Client: What chemical problem does this site on the DUF4920 domain-containing protein from Verrucomicrobiota pose?

Consultant: A binder has to meet several kinds of surface at once: nonpolar side chains on a short helix and on strands, a lysine, exposed backbone, and loops carrying threonine and aspartate. All the structures and outcomes here are model predictions, so experiments might show different effects on binding.

Client: The target sequence is: MRITLLLPLCLFLVTGCHHAPRNVLGKPPRGPQYSILSIKAGTTPPQVCLRGVMIEKCPVAGCWFRLRDSTGVIKVDTKAAGFVVVNVPVQQTLTVAGKVALDGDDVVIQASGIRY

The starting design, a 90-residue helical minibinder, is: DIEERLRFAFRLQRAHLKSIARELEREIRRGEEGSEKKRRKLAIVRMALEILDEMEEEFERIIDEGDEKLEEMRKRLKAFFITLQAILAA

The predicted pose of the binder on its target:
Amino acid sequence: MRITLLLPLCLFLVTGCHHAPRNVLGKPPRGPQYSILSIKAGTTPPQVCLRGVMIEKCPVAGCWFRLRDSTGVIKVDTKAAGFVVVNVPVQQTLTVAGKVALDGDDVVIQASGIRY
Amino acid sequence: DIEERLRFAFRLQRAHLKSIARELEREIRRGEEGSEKKRRKLAIVRMALEILDEMEEEFERIIDEGDEKLEEMRKRLKAFFITLQAILAA
């Protein structure tokens, strides 16, 4: 009599197939978090994560918002990542990943993704 | 590359200071409360922009002197910005 090992296919599907949380837009943020002050000082890497509260968003398309942390406020642009924040309420705490950039005189984050 | 990062740091700090100056100018035009304090802050920001220009001129002179000189400039620029933000918050 040989022992037949039944490998439960459901276990592999459950562990390997996990949908992105509904509170994530774009690419899930990963990496160390930086303050808005340090970002504006130019002391961070070009790609950053940051955490704060959405205090304002574009009322029309939701393609940008303003994020506040304990050190300041920064504009976050979501257009290049192909998502909008229409369904994310103001006063929501978010984690943002993106690239530090300039839009005229505005220091902005070109977001790759958010988690809220 | 430290040269590119430092050049971008100057651009970021200049943009931020210009944004503060524009907001102070609007608040002063709009009305009275704290107008003298805001005028003093605006003068500090304008002086800081001149200092930033001088630091950037020095940066352009030291580009060829090696990465150690550029890293020293980067530390000076960071300290300048942090000190300035503390002054403006008071």
């Amino acid at each position: 009599m040989r022992i037949t090992l039944l490998l439960p296919l459901c276990l592999f599907l459950v562990t390997g197939c996990h949908h992105a949380p509904r509170n994530v837009l774009g690419k899930p943020p990963r990496g160390p978090q930086y303050s808005i002050l340090s970002i504006k000082a130019g002391t961070t890497p070009p790609q950053v994560c940051l955490r704060g509260v959405m205090i304002e968003k574009c009322p029309v398309a939701g393609c940008w918002f303003r994020l506040r942390d304990s050190t300041g406020v920064i504009k976050v642009d979501t257009k290049a990542a192909g998502f909008v924040v229409v369904n994310v309420p103001v006063q929501q705490t978010l984690t943002v990943a993106g690239k530090v950039a300039l839009d005229g005189d505005d220091v902005v984050i070109q977001a790759s993704g958010i988690r809220y | 590359d430290i040269e590119e990062r430092l050049r971008f740091a100057f651009r970021l700090q200049r943009a931020h200071l210009k944004s503060i100056a524009r907001e102070l100018e609007r608040e002063i035009r709009r009305g009275e409360e704290g107008s003298e304090k805001k005028r003093r802050k605006l003068a500090i920001v304008r002086m800081a922009l001149e200092i930033l220009d001088e630091m950037e001129e020095e940066f352009e002179r030291i580009i060829d002197e090696g990465d150690e000189k550029l890293e020293e400039m980067r530390k000076r620029l960071k300290a300048f910005f942090i000190t300035l933000q503390a002054i403006l918050a008071a």

How do they meet?

Consultant: The binder's first helix runs past target K40, A41 and G42, the strand residues V100, L102 and V107, and the loop residue D105. Its third helix covers target L37, K40, A41 and T43. Each trial alters the incumbent, meaning the best design so far.

Client: The first trial is L84A, in the binder's third helix. What happens?

Consultant: It gives a predicted gain, and A84 enters the incumbent. Neither leucine nor alanine makes steady contact with the target, so the contacts don't explain it. Alanine favors helices, and the effect may lie within the binder itself.

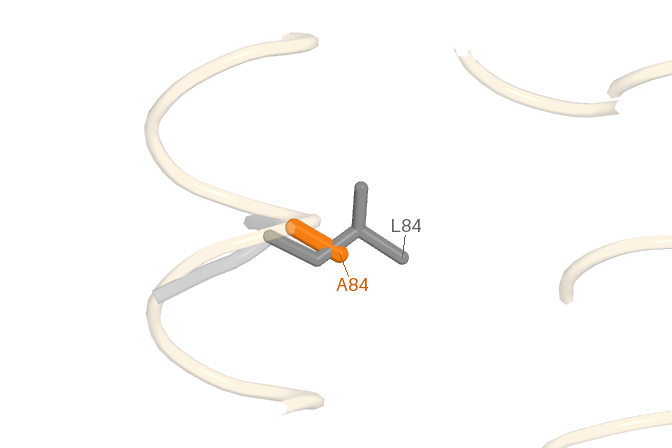
L84A, with no target residue near enough to draw; close-ups show the old side chain in gray, the new in orange and target residues in blue. Each close-up shows one of several predicted models, with close polar atoms joined by dashes; some don't hold up in repeat predictions, and the text doesn't count them.

Client: What about F81Y, in the same helix?

Consultant: Predicted binding is weaker, so F81 stays. Both rings rest against target L37, K40 and A41. With the partners unchanged, I infer that tyrosine's added hydroxyl is a poor fit among these largely nonpolar surfaces.

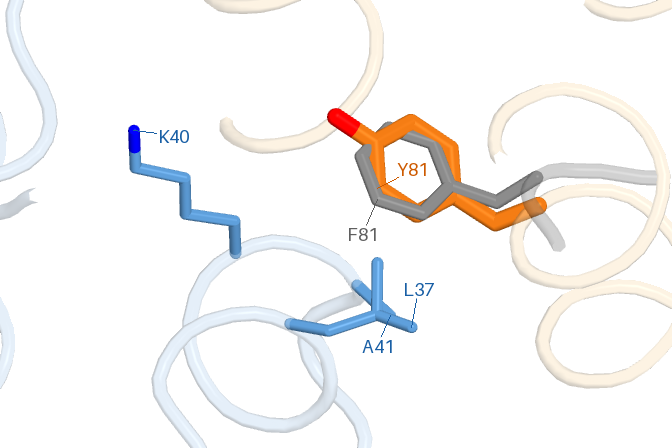
F81Y beside target L37, K40 and A41.

Client: And F81Y together with Q13H, in the first helix?

Consultant: The pair brings a large predicted loss and is dropped. The variant cannot be placed reliably on the target. In the incumbent, Q13 touches target A41 and hydrogen-bonds to its backbone. Since F81Y alone costs less, Q13H appears to add damage, perhaps because the shorter, stiffer histidine cannot reproduce that bond.

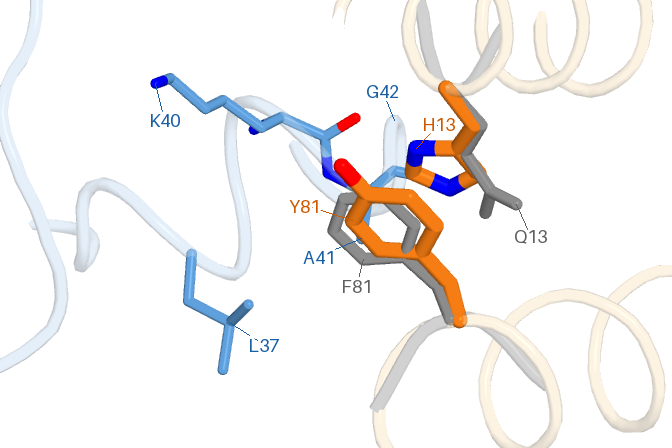
F81Y and Q13H overlaid on the earlier design's pose, with target L37, K40, A41 and G42.

Client: The next trial combines H16W, R22H and F81W. How does it fare?

Consultant: Predicted binding is much weaker, and none is kept. Binder H16 normally lies against target K40, R22 forms a salt bridge with target D105, and F81 covers the target helix. The variant has no dependable bound arrangement. The tryptophans may be too bulky, and a mostly neutral histidine would replace arginine's charge poorly, but the blame can't be apportioned.

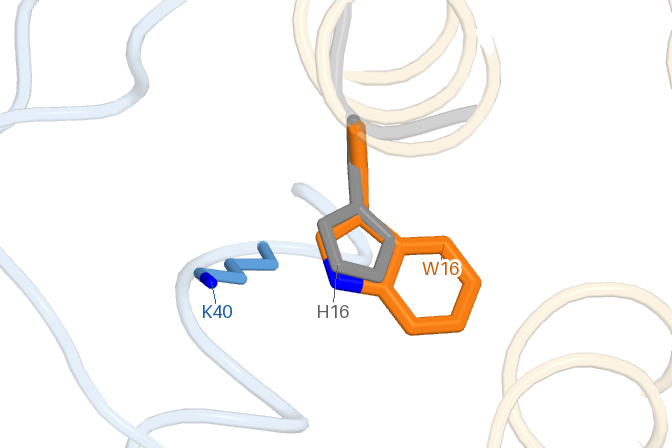
H16W superposed on the earlier design's pose, next to target K40.

Client: What do R5L, R22M and R74D do together?

Consultant: They produce a large predicted loss, leaving the incumbent unchanged. Binder R5 only grazes target T44 and P45, and R74 has no lasting target contact. Methionine cannot keep R22's salt bridge to target D105, which makes it a suspect. Still, the swaps come together and also remove considerable positive charge, and the variant's position is too uncertain to inspect.

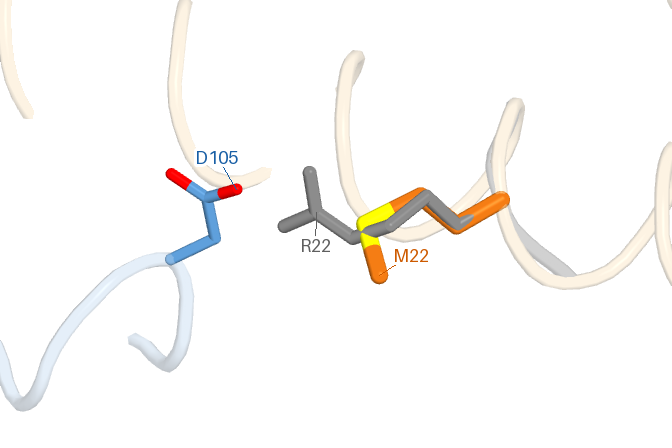
R22M laid onto the earlier design's pose, near target D105.

Client: How about F81I on its own?

Consultant: Predicted binding is far weaker, so phenylalanine remains. No trustworthy placement emerges for the variant. Isoleucine is nonpolar too, but shorter and branched near the backbone, which suggests that spanning target L37, K40 and A41 depends on shape as well as hydrophobicity.

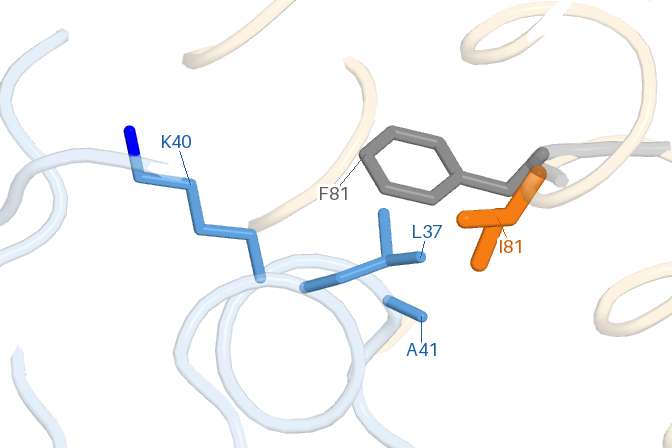
F81I overlaid on the earlier design's pose, with target L37, K40 and A41.

Client: What comes of A9N, in the first helix?

Consultant: A large predicted loss, and A9 is retained. Its methyl group sits against target G42, whereas the asparagine variant has no clear docking position. Glycine lacks a side chain and lets a helix come very close, so there is probably little room for anything larger than alanine.

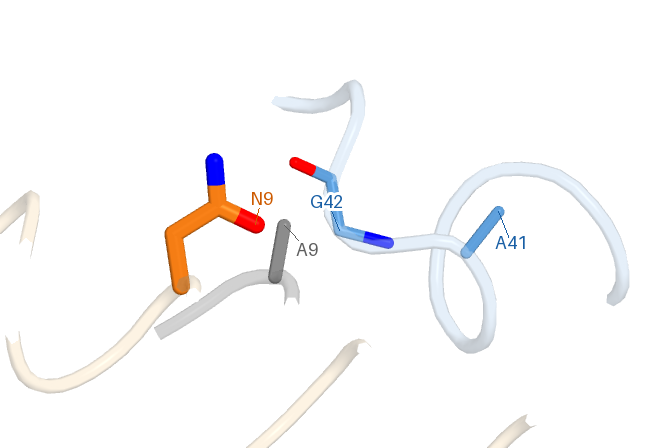
A9N beside target A41 and G42.

Client: And K78N, in the third helix?

Consultant: Predicted binding is stronger, and N78 joins A84 in the incumbent. Lysine and asparagine both lean on target T43, so no new partner accounts for the gain. A shorter, uncharged side chain may simply sit more comfortably against that threonine.

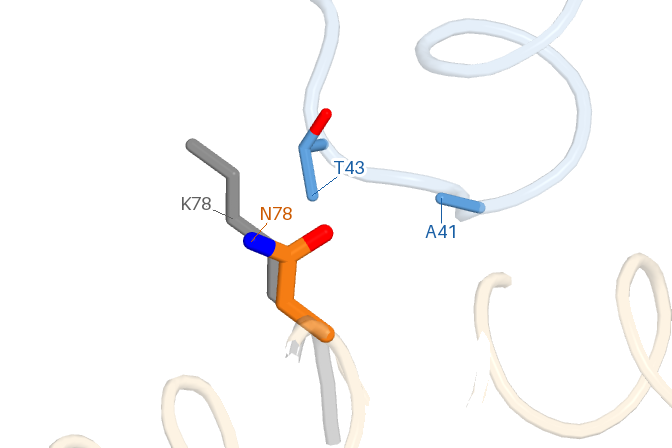
K78N with target A41 and T43.

Client: What is the result of R5K, L12F and Q13K?

Consultant: The combination is a large predicted loss and is set aside. Its binding mode is unresolved. In the incumbent, R5 brushes target T43 and T44, L12 nestles among target V100, L102 and V107, and Q13 bonds to the backbone of target A41. Phenylalanine could crowd the nonpolar cluster, and lysine could disrupt the bond, though neither swap is isolated.

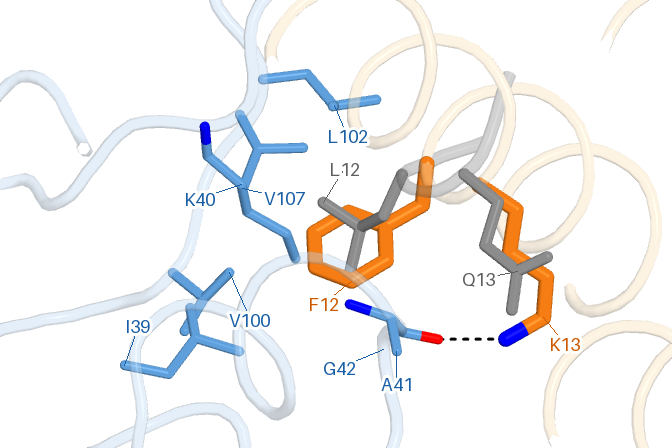
L12F and Q13K with target I39, K40, A41, G42, V100, L102 and V107.

Client: What happens with R11Y, also in the first helix?

Consultant: Predicted binding becomes much weaker, so the swap is discarded. Arginine lies along target L102, while the tyrosine variant cannot be positioned with confidence. A ring might seem a natural partner for leucine, but this spot may need a side chain that can bend.

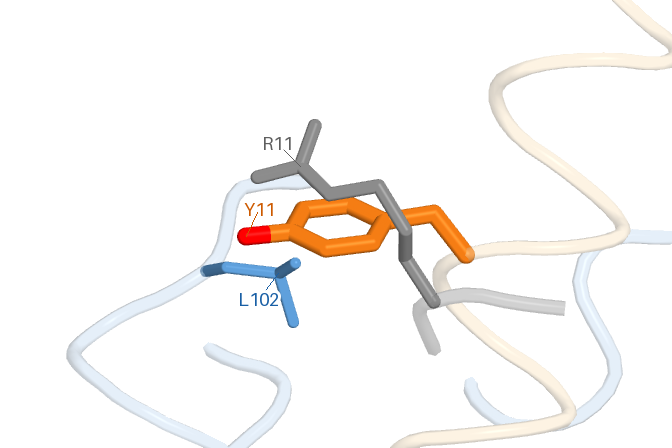
R11Y next to target L102.

Client: And R11I at the same position?

Consultant: That is a large predicted loss too, and R11 stays. Isoleucine still touches target L102, but binder F8 loses its contact with that leucine, and binder H16 loses a hydrogen bond it makes to target K40 in the incumbent. The branched side chain may shift the helix, keeping its own contact at the expense of others.

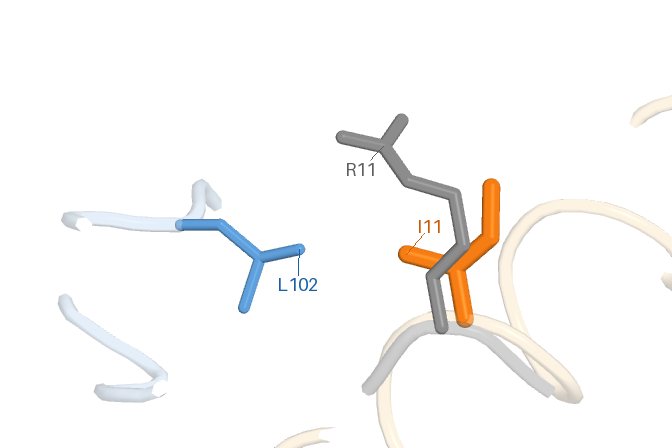
R11I next to target L102.

Client: How do R11Q, R26E and E71M fare as a set?

Consultant: They yield a predicted gain, and all three go into the incumbent. Q11 only skims target L102, and binder positions 26 and 71 have no steady hold on the target before or after. The contacts therefore don't explain the gain, and no single swap can take credit. Glutamine is flexible and polar-tipped like arginine, which may be why it is accommodated where tyrosine and isoleucine are not.

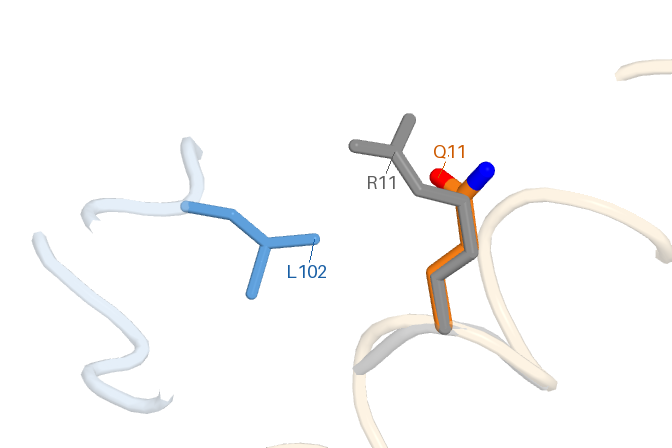
R11Q next to target L102.

Client: What about K18N, further along the first helix?

Consultant: Predicted binding is essentially unchanged, and the incumbent keeps K18. Either side chain rests against target D105. The lysine makes no salt bridge there, so its charge seems to add little, even beside an aspartate.

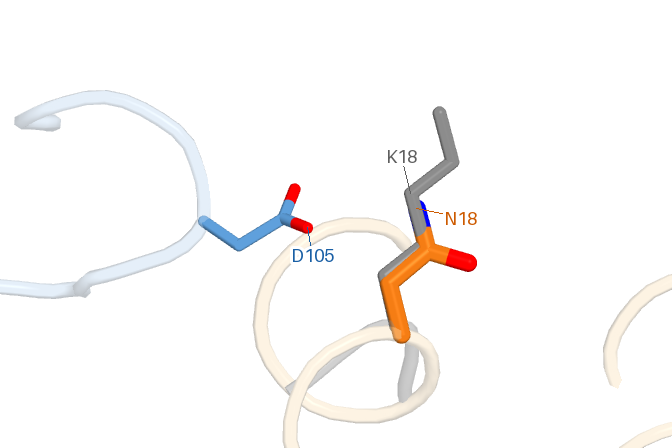
K18N beside target D105.

Client: What do R5H and N78P give together?

Consultant: Predicted binding is stronger, and both are carried forward. Where R5 only brushed target P46, H5 hydrogen-bonds to the backbone of target G42. P78 keeps asparagine's contact with target T43, and binder Q11 now settles against target L102. The new bond is a plausible contributor, as is proline's compact ring, although proline often strains a helix. Their shares can't be separated.

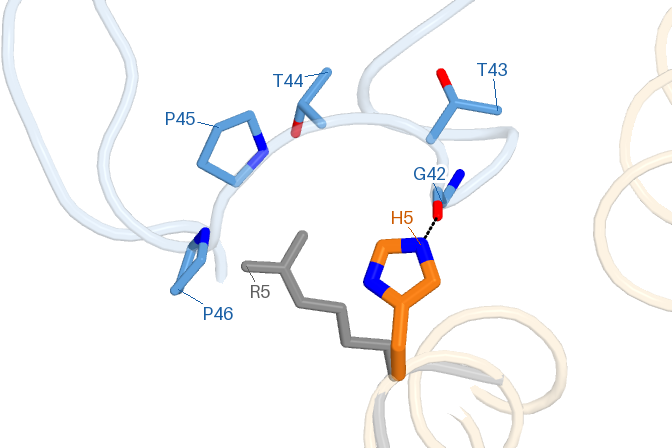
R5H beside target G42, T43, T44, P45 and P46.

Client: How does F81V do?

Consultant: It is a predicted loss, so F81 stays. Valine retains the contact with target A41 but no longer reaches L37 or K40. Binder R22 gains a salt bridge with target D106, which is not enough to compensate. This again suggests that phenylalanine's reach matters, though the contacts don't say why valine costs less than isoleucine did in an earlier incumbent.

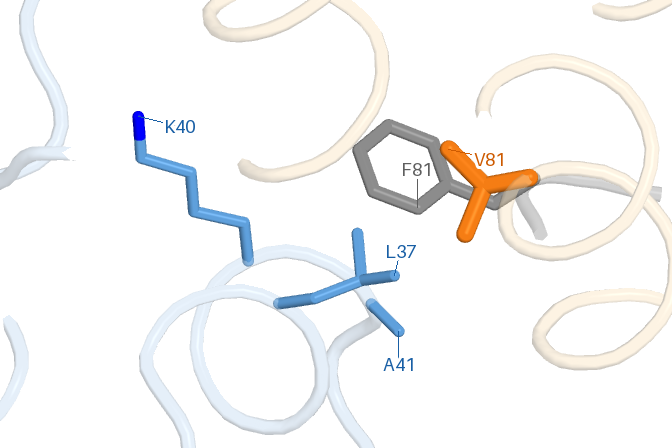
F81V with target L37, K40 and A41.

Client: And A9I?

Consultant: Predicted binding is much weaker, and alanine is kept. Isoleucine still meets target G42, but binder Q13 no longer fits snugly against target A41. The extra bulk may wedge the helix away. Since polar asparagine and nonpolar isoleucine both cost heavily, size is the likelier constraint.

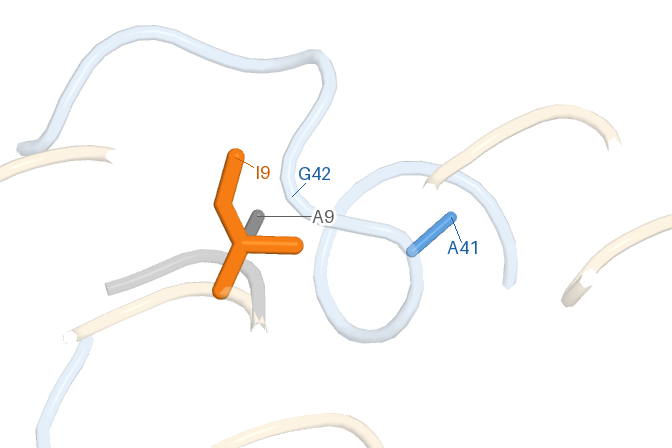
A9I beside target A41 and G42.

Client: Which design is best overall?

Consultant: The incumbent carrying R5H, R11Q, R26E, E71M, K78P and L84A. Its predicted binding is far stronger than the starting design's, and its interface is modelled with confidence. Its sequence is: DIEEHLRFAFQLQRAHLKSIARELEEEIRRGEEGSEKKRRKLAIVRMALEILDEMEEEFERIIDEGDEKLMEMRKRLPAFFITAQAILAA

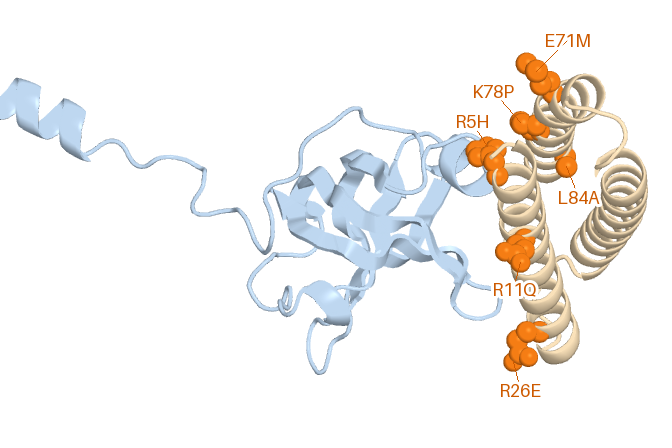
The whole final complex, with the target in pale blue, the binder in pale orange and side chains that differ from the start as orange spheres.

Client: So what does this target want from a binder?

Consultant: The predictions favor two nonpolar anchors. Binder F8 and L12 cover target V100 and L102, with L12 also reaching V107. Binder F81 spans target L37, K40 and A41, while I82 and Q85 add contact with L37. Phenylalanine does better at 81 than every replacement tried. Between the anchors, position 9 favors tiny alanine against target G42.

Around these, the favored design has polar side chains: H5 and Q13 bond to the target backbone at G42 and A41, H16 bonds to target K40, and R22 pairs with target D105. The evidence for these comes from modelled contacts and combined swaps, so their individual worth is less certain. Position 11 appears to suit a flexible, polar-tipped residue beside target L102, and position 78 a compact, uncharged one against target T43. Position 18 accepts lysine or asparagine.

The predictions argue against extra bulk at 9, tyrosine or isoleucine at 11, and a hydroxyl or a short branched side chain at 81. They also counsel caution in replacing L12, Q13, H16 or R22, since every combination that does so brings a large predicted loss.